The binder covered a patch of helix, strand and loop where aromatic side chains lay among acidic ones. That surface belonged to a DUF3888 domain-containing protein from Bacillaceae, and its partner was a 90-residue minibinder. All structures and effects here came from computed predictions of the interface, not from measurement.

Target sequence: MKKLIVLFTILLMCATGNSVNAKKPQESKEIKPYAEDWYVTPEDIIRDIVFPSIDKRVMQEYPGNDAATFGWQSQRIVGIVYNNNHSYDISISIHVPDERNAPGNYAHDLVKVRVSPSCDSPKIGCSHGFKVELLDYEHLNKEEVE

Starting binder: MSLKEVLQEAIEIAERDAKKNPPFKEVYEEIIKIFKEVLNSPDPKKEFKKQKNRIKEAYRRLARARGGMSKETQEVLFKILEQFKKIEKE

Predicted starting complex, target first:
């Protein structure tokens, strides 16, 4: 009898304890997103971290082209590779306004950057400060003859 | 197109896009402010050249936005760059 009563009580407590996610502050102003369908994503954060390194390289790739420095845009992250030294190789597709192209046409380029978080751990095998390194820059567009 | 026409179009697009992209509303408002200052100056072409770095920095801040600039913002940016090219040759 005592064992059955204790088991029943534990089961009832588990069943009643599963509703904790429904609580919401009643009197505070709810923090709203900037727009209903517009949220900051992990990709936005990565883009912001790597932007200065890519921007510097875009200026080197397009010398004398003010359009590139005004408005190149990250389109998407197309790959992330983790390295054994606790760094991440991130491949990003970008659009670059190029004065040689017609209005509304963009150069399509692929950029690879390495993001190294600060890490000093023999267990992970890392010994580096925070850094972002430009590894590779590839022009994907082919020029048509004519 | 004249500088006046290009900057008026850029203001209209920025006003629209400020509503569509609230996280960057303040950047679009800075763009509008700069272009209104240019249009209201005694010498808009001179003021436009003077403001080049402010204009550049504002559009670079938009380039970090998710999804980047709208198509209309990108198109008017080309027109703005053409205006700098024309005026700097003068």
């Amino acid at each position: 009898m005592k064992k059955l009563i204790v088991l029943f009580t534990i089961l009832l407590m588990c069943a009643t304890g599963n509703s904790v996610n429904a609580k919401k502050p009643q009197e505070s102003k709810e923090i709203k997103p900037y727009a209903e369908d517009w949220y900051v994503t992990p990709e936005d954060i990565i883009r912001d971290i790597v932007f200065p390194s890519i921007d510097k390289r875009v200026m080197q790739e397009y010398p004398g082209n003010d359009a590139a420095t005004f408005g190149w845009q990250s389109q998407r992250i197309v790959g992330i590779v983790y390295n054994n030294n606790h760094s991440y190789d991130i491949s990003i597709s970008i659009h670059v306004p190029d004065e040689r192209n017609a209005p509304g046409n963009y150069a399509h380029d692929l950029v690879k950057v390495r993001v190294s978080p600060s890490c000093d751990s023999p267990k992970i095998g890392c010994s580096h400060g925070f850094k972002v390194e430009l590894l590779d820059y590839e022009h994907l567009n082919k020029e048509e003859v004519e | 197109m004249s500088l006046k026409e290009v900057l008026q179009e850029a203001i209209e697009i920025a006003e629209r896009d400020a509503k569509k992209n609230p996280p960057f509303k303040e950047v679009y408002e800075e763009i509008i402010k700069i272009f209104k200052e240019v249009l209201n100056s005694p010498d808009p072409k001179k003021e436009f050249k003077k403001q080049k770095n402010r204009i550049k920095e504002a559009y670079r801040r938009l380039a970090r936005a998710r999804g980047g600039m709208s198509k209309e913002t990108q198109e008017v940016l080309f027109k703005i760059l053409e205006q700098f090219k024309k005026i700097e040759k003068e």

At the start, the binder's third helix formed salt bridges from Lys52, Arg60 and Arg64 to the target's Asp66, Asp55 and Asp48, respectively. The third and fourth helices both leaned on target Phe70, while binder loops reached target Tyr34 and Trp38.

The first design put lysine in place of Pro22, tryptophan in place of Pro23, asparagine in place of Arg64 and aspartate in place of Ala65. Basically, these mutations pushed predicted binding downward, and no reliable pose emerged. Both loop prolines had rested on target Tyr34. Removing Arg64's positive charge and adding an acid beside it may have suited target Asp48 poorly.

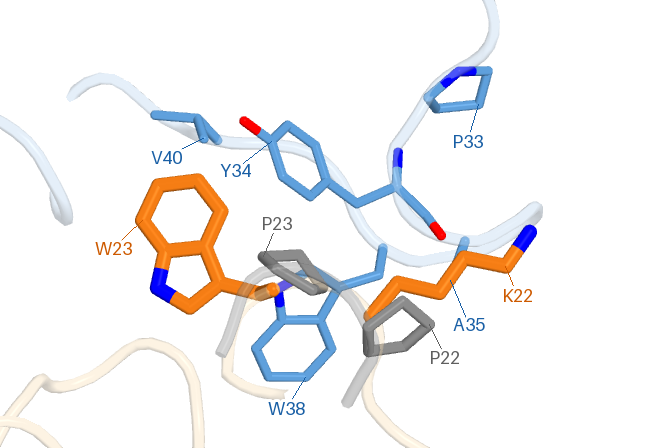
Lysine in place of Pro22 and tryptophan in place of Pro23, overlaid on the earlier pose near target Tyr34 and Trp38, with old side chains gray, new ones orange and target residues blue. Only one of the repeated predictions is pictured each time, with dashes for its possible hydrogen bonds; some don't hold up in repeat predictions, and the text doesn't count them.

Scoring phenylalanine in place of Lys56, leucine in place of Arg66, tyrosine in place of Met69 and phenylalanine in place of Gln74 suggested poorer predicted binding than the start. Lys56 had lain against target Thr69 and Phe70, Arg66 against Trp38, and the other two had hydrogen-bonded to target Gln73. The new rings may have crowded the interface, but their placement was uncertain.

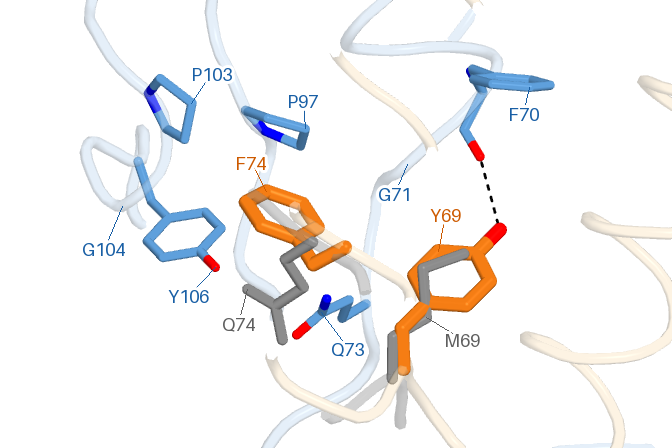
Phenylalanine in place of Gln74 and tyrosine in place of Met69, near target Gln73 and Tyr106.

Phenylalanine in place of Ile55 and tyrosine in place of Leu77, within the binder's third and fourth helices, disfavored modelled binding. Leu77 had packed against target Phe70, which Ile55 only grazed. Larger side chains might not fit around that ring, though there was no dependable pose to check.

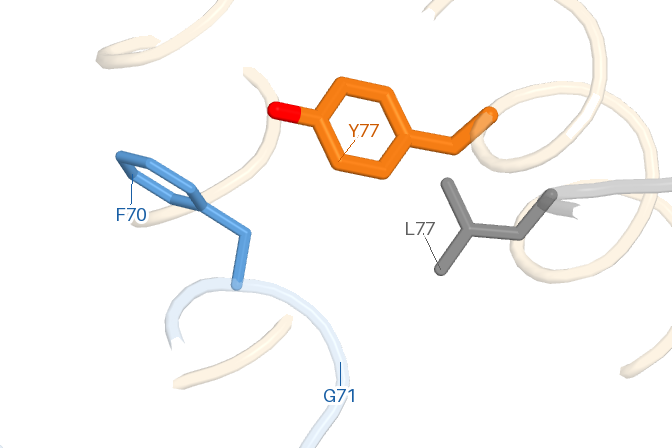
Tyrosine in place of Leu77, beside target Phe70 and Gly71.

With proline in place of Arg64 and arginine in place of Lys71, the binder was expected to bind less tightly. It could not be placed with confidence. Lys71, in the fourth helix, had lacked a steady partner, whereas Arg64 had engaged target Asp48 and Phe51. Proline cannot form a salt bridge and tends to disrupt helices, making it the likelier cause.

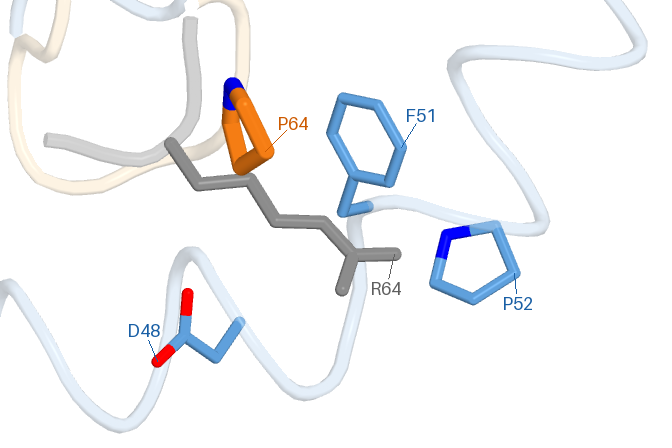
Proline in place of Arg64, near target Asp48, Phe51 and Pro52.

Relative to the start, still the best design so far, phenylalanine in place of Pro22 and lysine in place of Arg66 left the predicted interaction about the same. In its loop, Lys66 preserved arginine's contact with target Trp38 and hydrogen bond to the Tyr39 backbone. Phe22 lost proline's packing on target Tyr34 and Ala35, which perhaps mattered little. Neither mutation was kept.

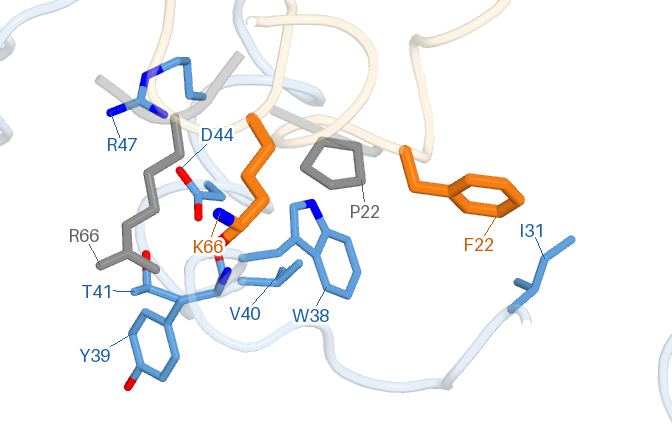
Lysine in place of Arg66 and phenylalanine in place of Pro22, near target Trp38, Tyr39 and Asp44.

Another design combined threonine in place of Val6, glutamine in place of Pro23, proline in place of Arg66 and leucine in place of Lys71. Together they pushed predicted binding upward, and all were carried forward. Pro66 settled on target Val40 and Asp44, and binder Gly67 gained a backbone hydrogen bond to Asp44. Proline may have stiffened the loop usefully, though its effect was not isolated. Gln23 only brushed the target, while Leu71 and the first helix's Thr6 made no lasting contact.

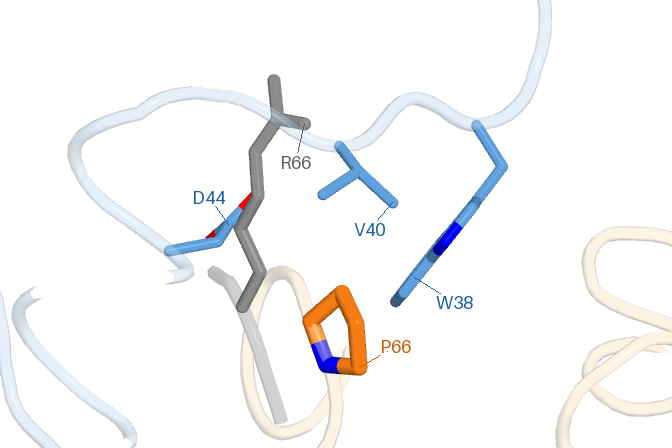
Proline in place of Arg66 near target Trp38, Val40 and Asp44, with the old binder overlaid on the new pose.

Scoring threonine in place of Ala63 and leucine in place of Gln74 suggested far poorer computed binding than this new best. Ala63, in the third helix, had skimmed target Trp72 and Gln73, and Gln74 had hydrogen-bonded to target Tyr106. A branched threonine might have been awkward so near the target, but no trustworthy pose emerged, and the two effects could not be separated.

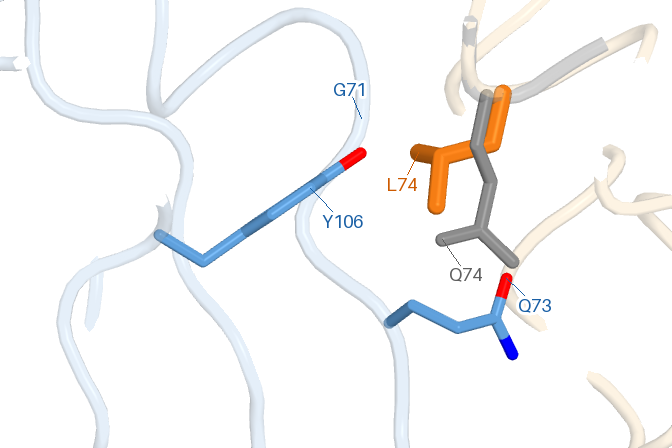
Leucine in place of Gln74, overlaid on the earlier pose near target Gln73 and Tyr106.

Serine in place of Lys52 and glutamate in place of Arg60, both within the third helix, strongly disfavored predicted binding. The binder's position became uncertain. The mutations removed the partners of target Asp66 and Asp55, and glutamate probably added repulsion from Asp55.

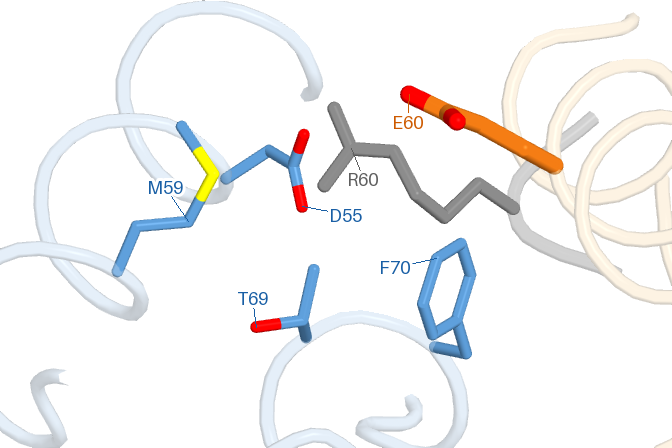
Glutamate in place of Arg60, near target Asp55, Thr69 and Phe70.

After receiving phenylalanine in place of Lys56 and serine in place of Gly68, the binder was expected to bind far less tightly. No convincing pose was found. A rigid ring may not have copied lysine's flexible fit against target Thr69 and Phe70, or the loop passing target Gln73 may have needed glycine's freedom.

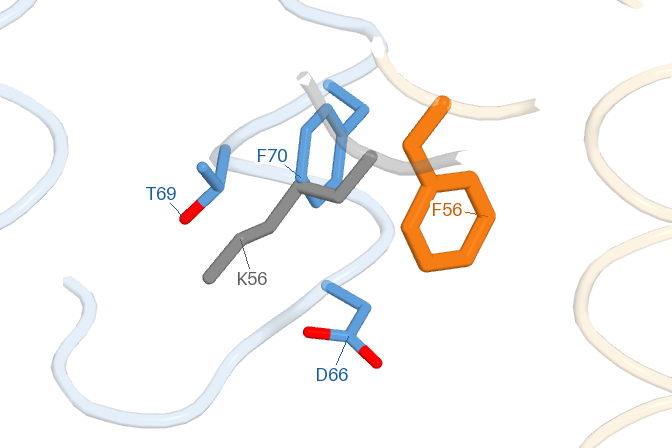
Phenylalanine in place of Lys56, near target Asp66, Thr69 and Phe70.

With leucine in place of Gln74 and valine in place of Phe78, the modelled interface became far stronger, and both fourth-helix mutations were kept. Leu74 traded a hydrogen bond to target Tyr106 for packing against Trp72, His95, Pro97 and Tyr106, a ring-lined surface suited to a nonpolar side chain. Phe78 had spread across target Pro97, Pro103, Gly104 and Tyr106, whereas Val78 met Pro97 and Asn105. The smaller residue may have let the binder sit closer, since its Arg60 gained a backbone hydrogen bond with target Phe70. Leu74 had fared badly alongside Thr63, so the accompanying mutations evidently mattered.

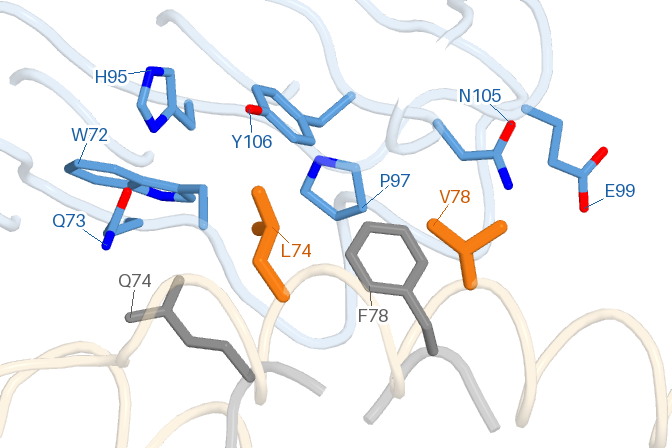
Valine in place of Phe78 and leucine in place of Gln74, near target Trp72, His95, Pro97 and Tyr106.

Relative to the best design so far, tyrosine in place of Phe84 made the predicted interaction stronger, and it was retained. This fourth-helix phenylalanine had touched target Phe70, yet the more polar tyrosine had no consistent target partner. The contacts did not explain the gain.

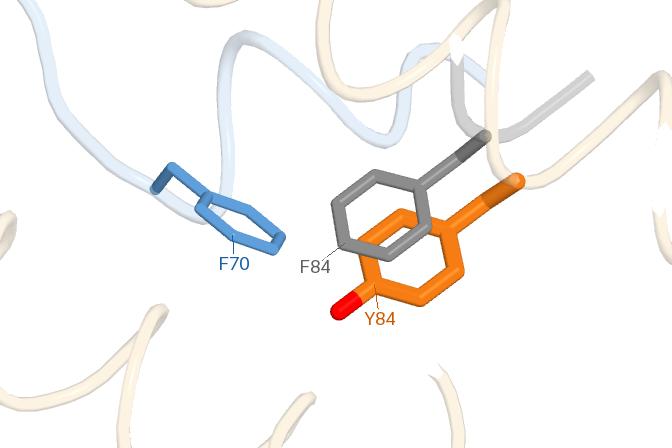
Tyrosine in place of Phe84, with target Phe70.

Basically, arginine in place of Tyr59 and phenylalanine in place of Leu74 pushed computed binding sharply downward. The pose was left unresolved. Tyr59, in the third helix, had packed against target Phe70, where a charge may have been unwelcome. Phenylalanine may also have been too bulky for leucine's place by target Trp72 and Pro97.

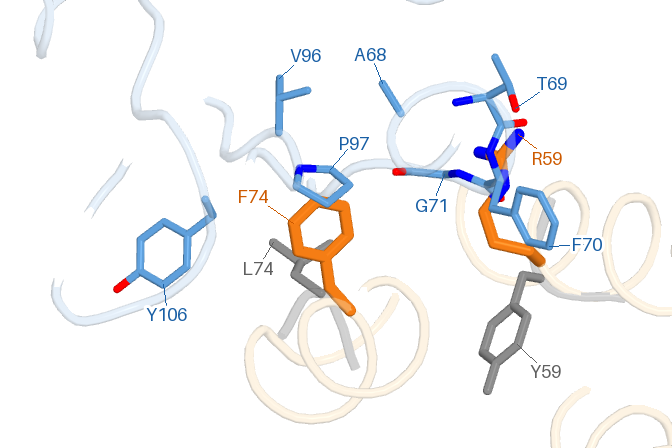
Phenylalanine in place of Leu74 and arginine in place of Tyr59, overlaid on the earlier pose near target Phe70, Pro97 and Tyr106.

Scoring methionine in place of Pro22 and isoleucine in place of Ser70 suggested much poorer predicted binding, with no credible pose. The original loop residues had only grazed target Trp38 and Gln73, respectively, so lost contacts hardly accounted for the drop. Altered loop shape was one possibility.

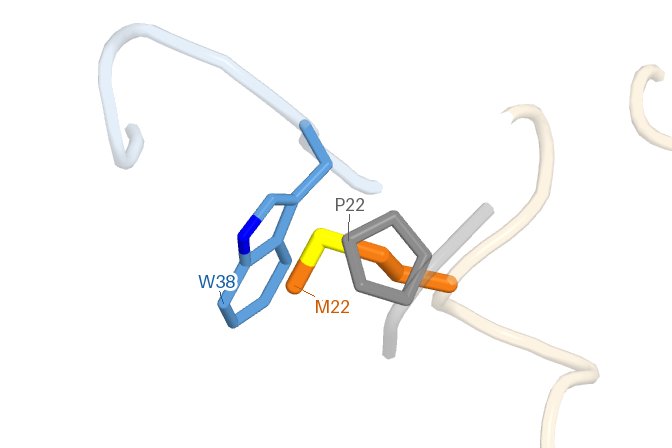
Methionine in place of Pro22, overlaid on the earlier pose beside target Trp38.

Valine in place of Leu81 and lysine in place of Glu82, within the fourth helix, favored modelled binding, and both were carried forward. Val81 preserved leucine's contacts with target Asp66, Ala67 and Phe70. Lys82 lay against target Glu99, which glutamate had scarcely reached, so exchanging like charges for opposite ones plausibly helped. Binder Lys56 also gained a hydrogen bond to target Thr69.

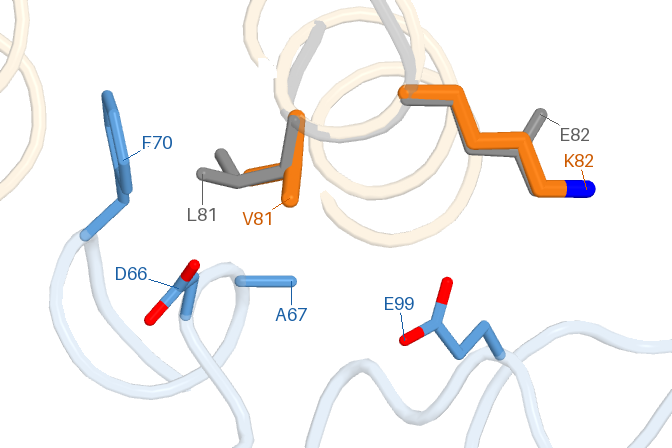
Valine in place of Leu81 and lysine in place of Glu82, near target Asp66, Ala67, Phe70 and Glu99.

With tyrosine in place of Lys56 and leucine in place of Val78, the binder was expected to hold the target far less tightly. Tyr56 hydrogen-bonded to target Asp66 instead of Thr69, and Leu78 kept target Pro97 but lost Glu99 and Asn105. Binder Ile55 and Tyr59 also came away from target Phe70, suggesting that the larger side chains had shifted the fit.

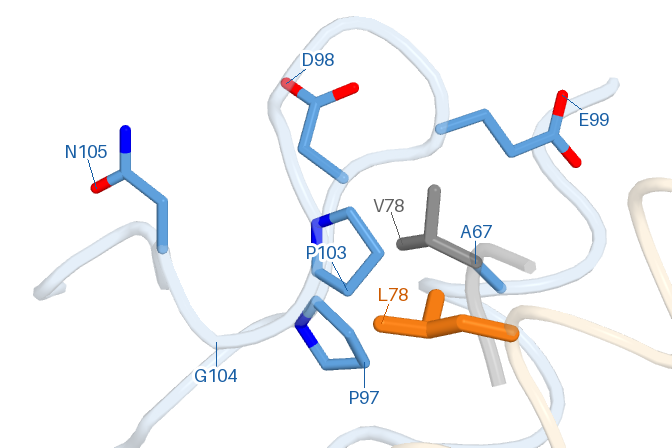
Leucine in place of Val78, near target Pro97, Glu99 and Asn105.

Under a combination of glutamate in place of Tyr59, leucine in place of Met69, isoleucine in place of Leu77 and leucine in place of Val78, the predicted interface became far weaker. No reliable arrangement emerged. Tyr59 and Leu77 had both pressed on target Phe70, and Met69 on target Gly71 and Trp72. An acid beside Phe70 was a plausible liability, as was enlarging Val78 again, but neither was tested alone.

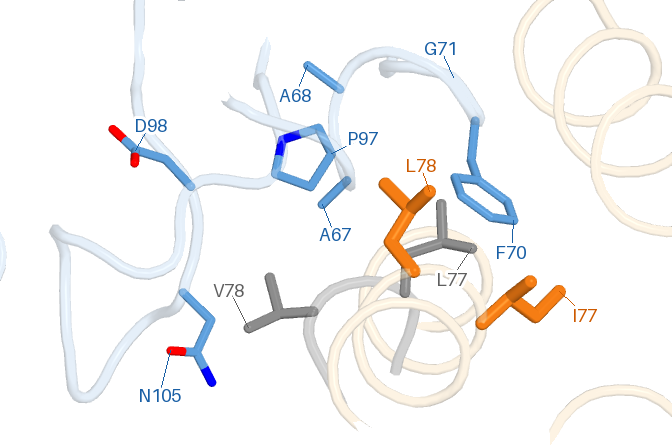
Leucine in place of Val78 and isoleucine in place of Leu77, overlaid on the earlier pose near target Phe70, Pro97 and Asn105.

The best design overall carried Thr6, Gln23, Pro66, Leu71, Leu74, Val78, Val81, Lys82 and Tyr84. Its interface was modelled with confidence, and its predicted binding was far better than at the start.

Final binder: MSLKETLQEAIEIAERDAKKNPQFKEVYEEIIKIFKEVLNSPDPKKEFKKQKNRIKEAYRRLARAPGGMSLETLEVLVKIVKQYKKIEKE

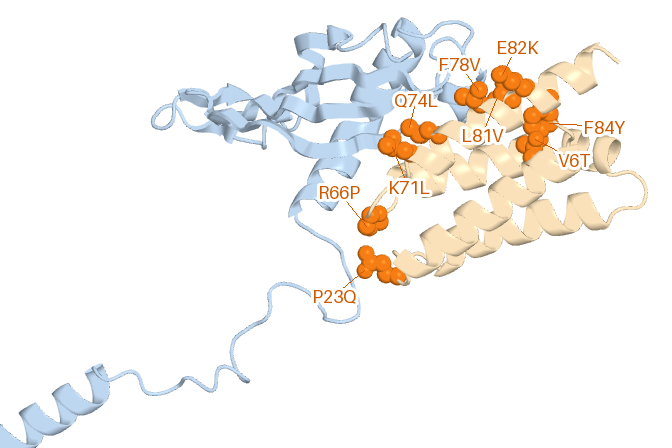
The whole final complex, with the target pale blue, the binder pale orange and the mutated side chains as orange spheres.

Taken together, the predictions favored a binder that surrounded target Phe70 with Ile55, Lys56, Tyr59, Leu77 and Val81. Near target Pro97, they favored a medium-sized nonpolar leucine at binder position 74 paired with a small valine at 78. The target's acids were best met by positive side chains, with binder Arg60 at Asp55, Arg64 at Asp48, and Lys82 and Lys85 at Glu99. In the binder's loop, Pro66 supplied packing, while Gly67 and Met69 made backbone hydrogen bonds to target Asp44 and Gln73.

The warnings were less certain, because every poorer design carried more than one mutation. Within that limit, the predictions favored keeping both third-helix arginines and avoiding aromatic rings at binder positions 56, 74 and 77, a charge at 59, side chains larger than valine at 78, and proline within the third helix.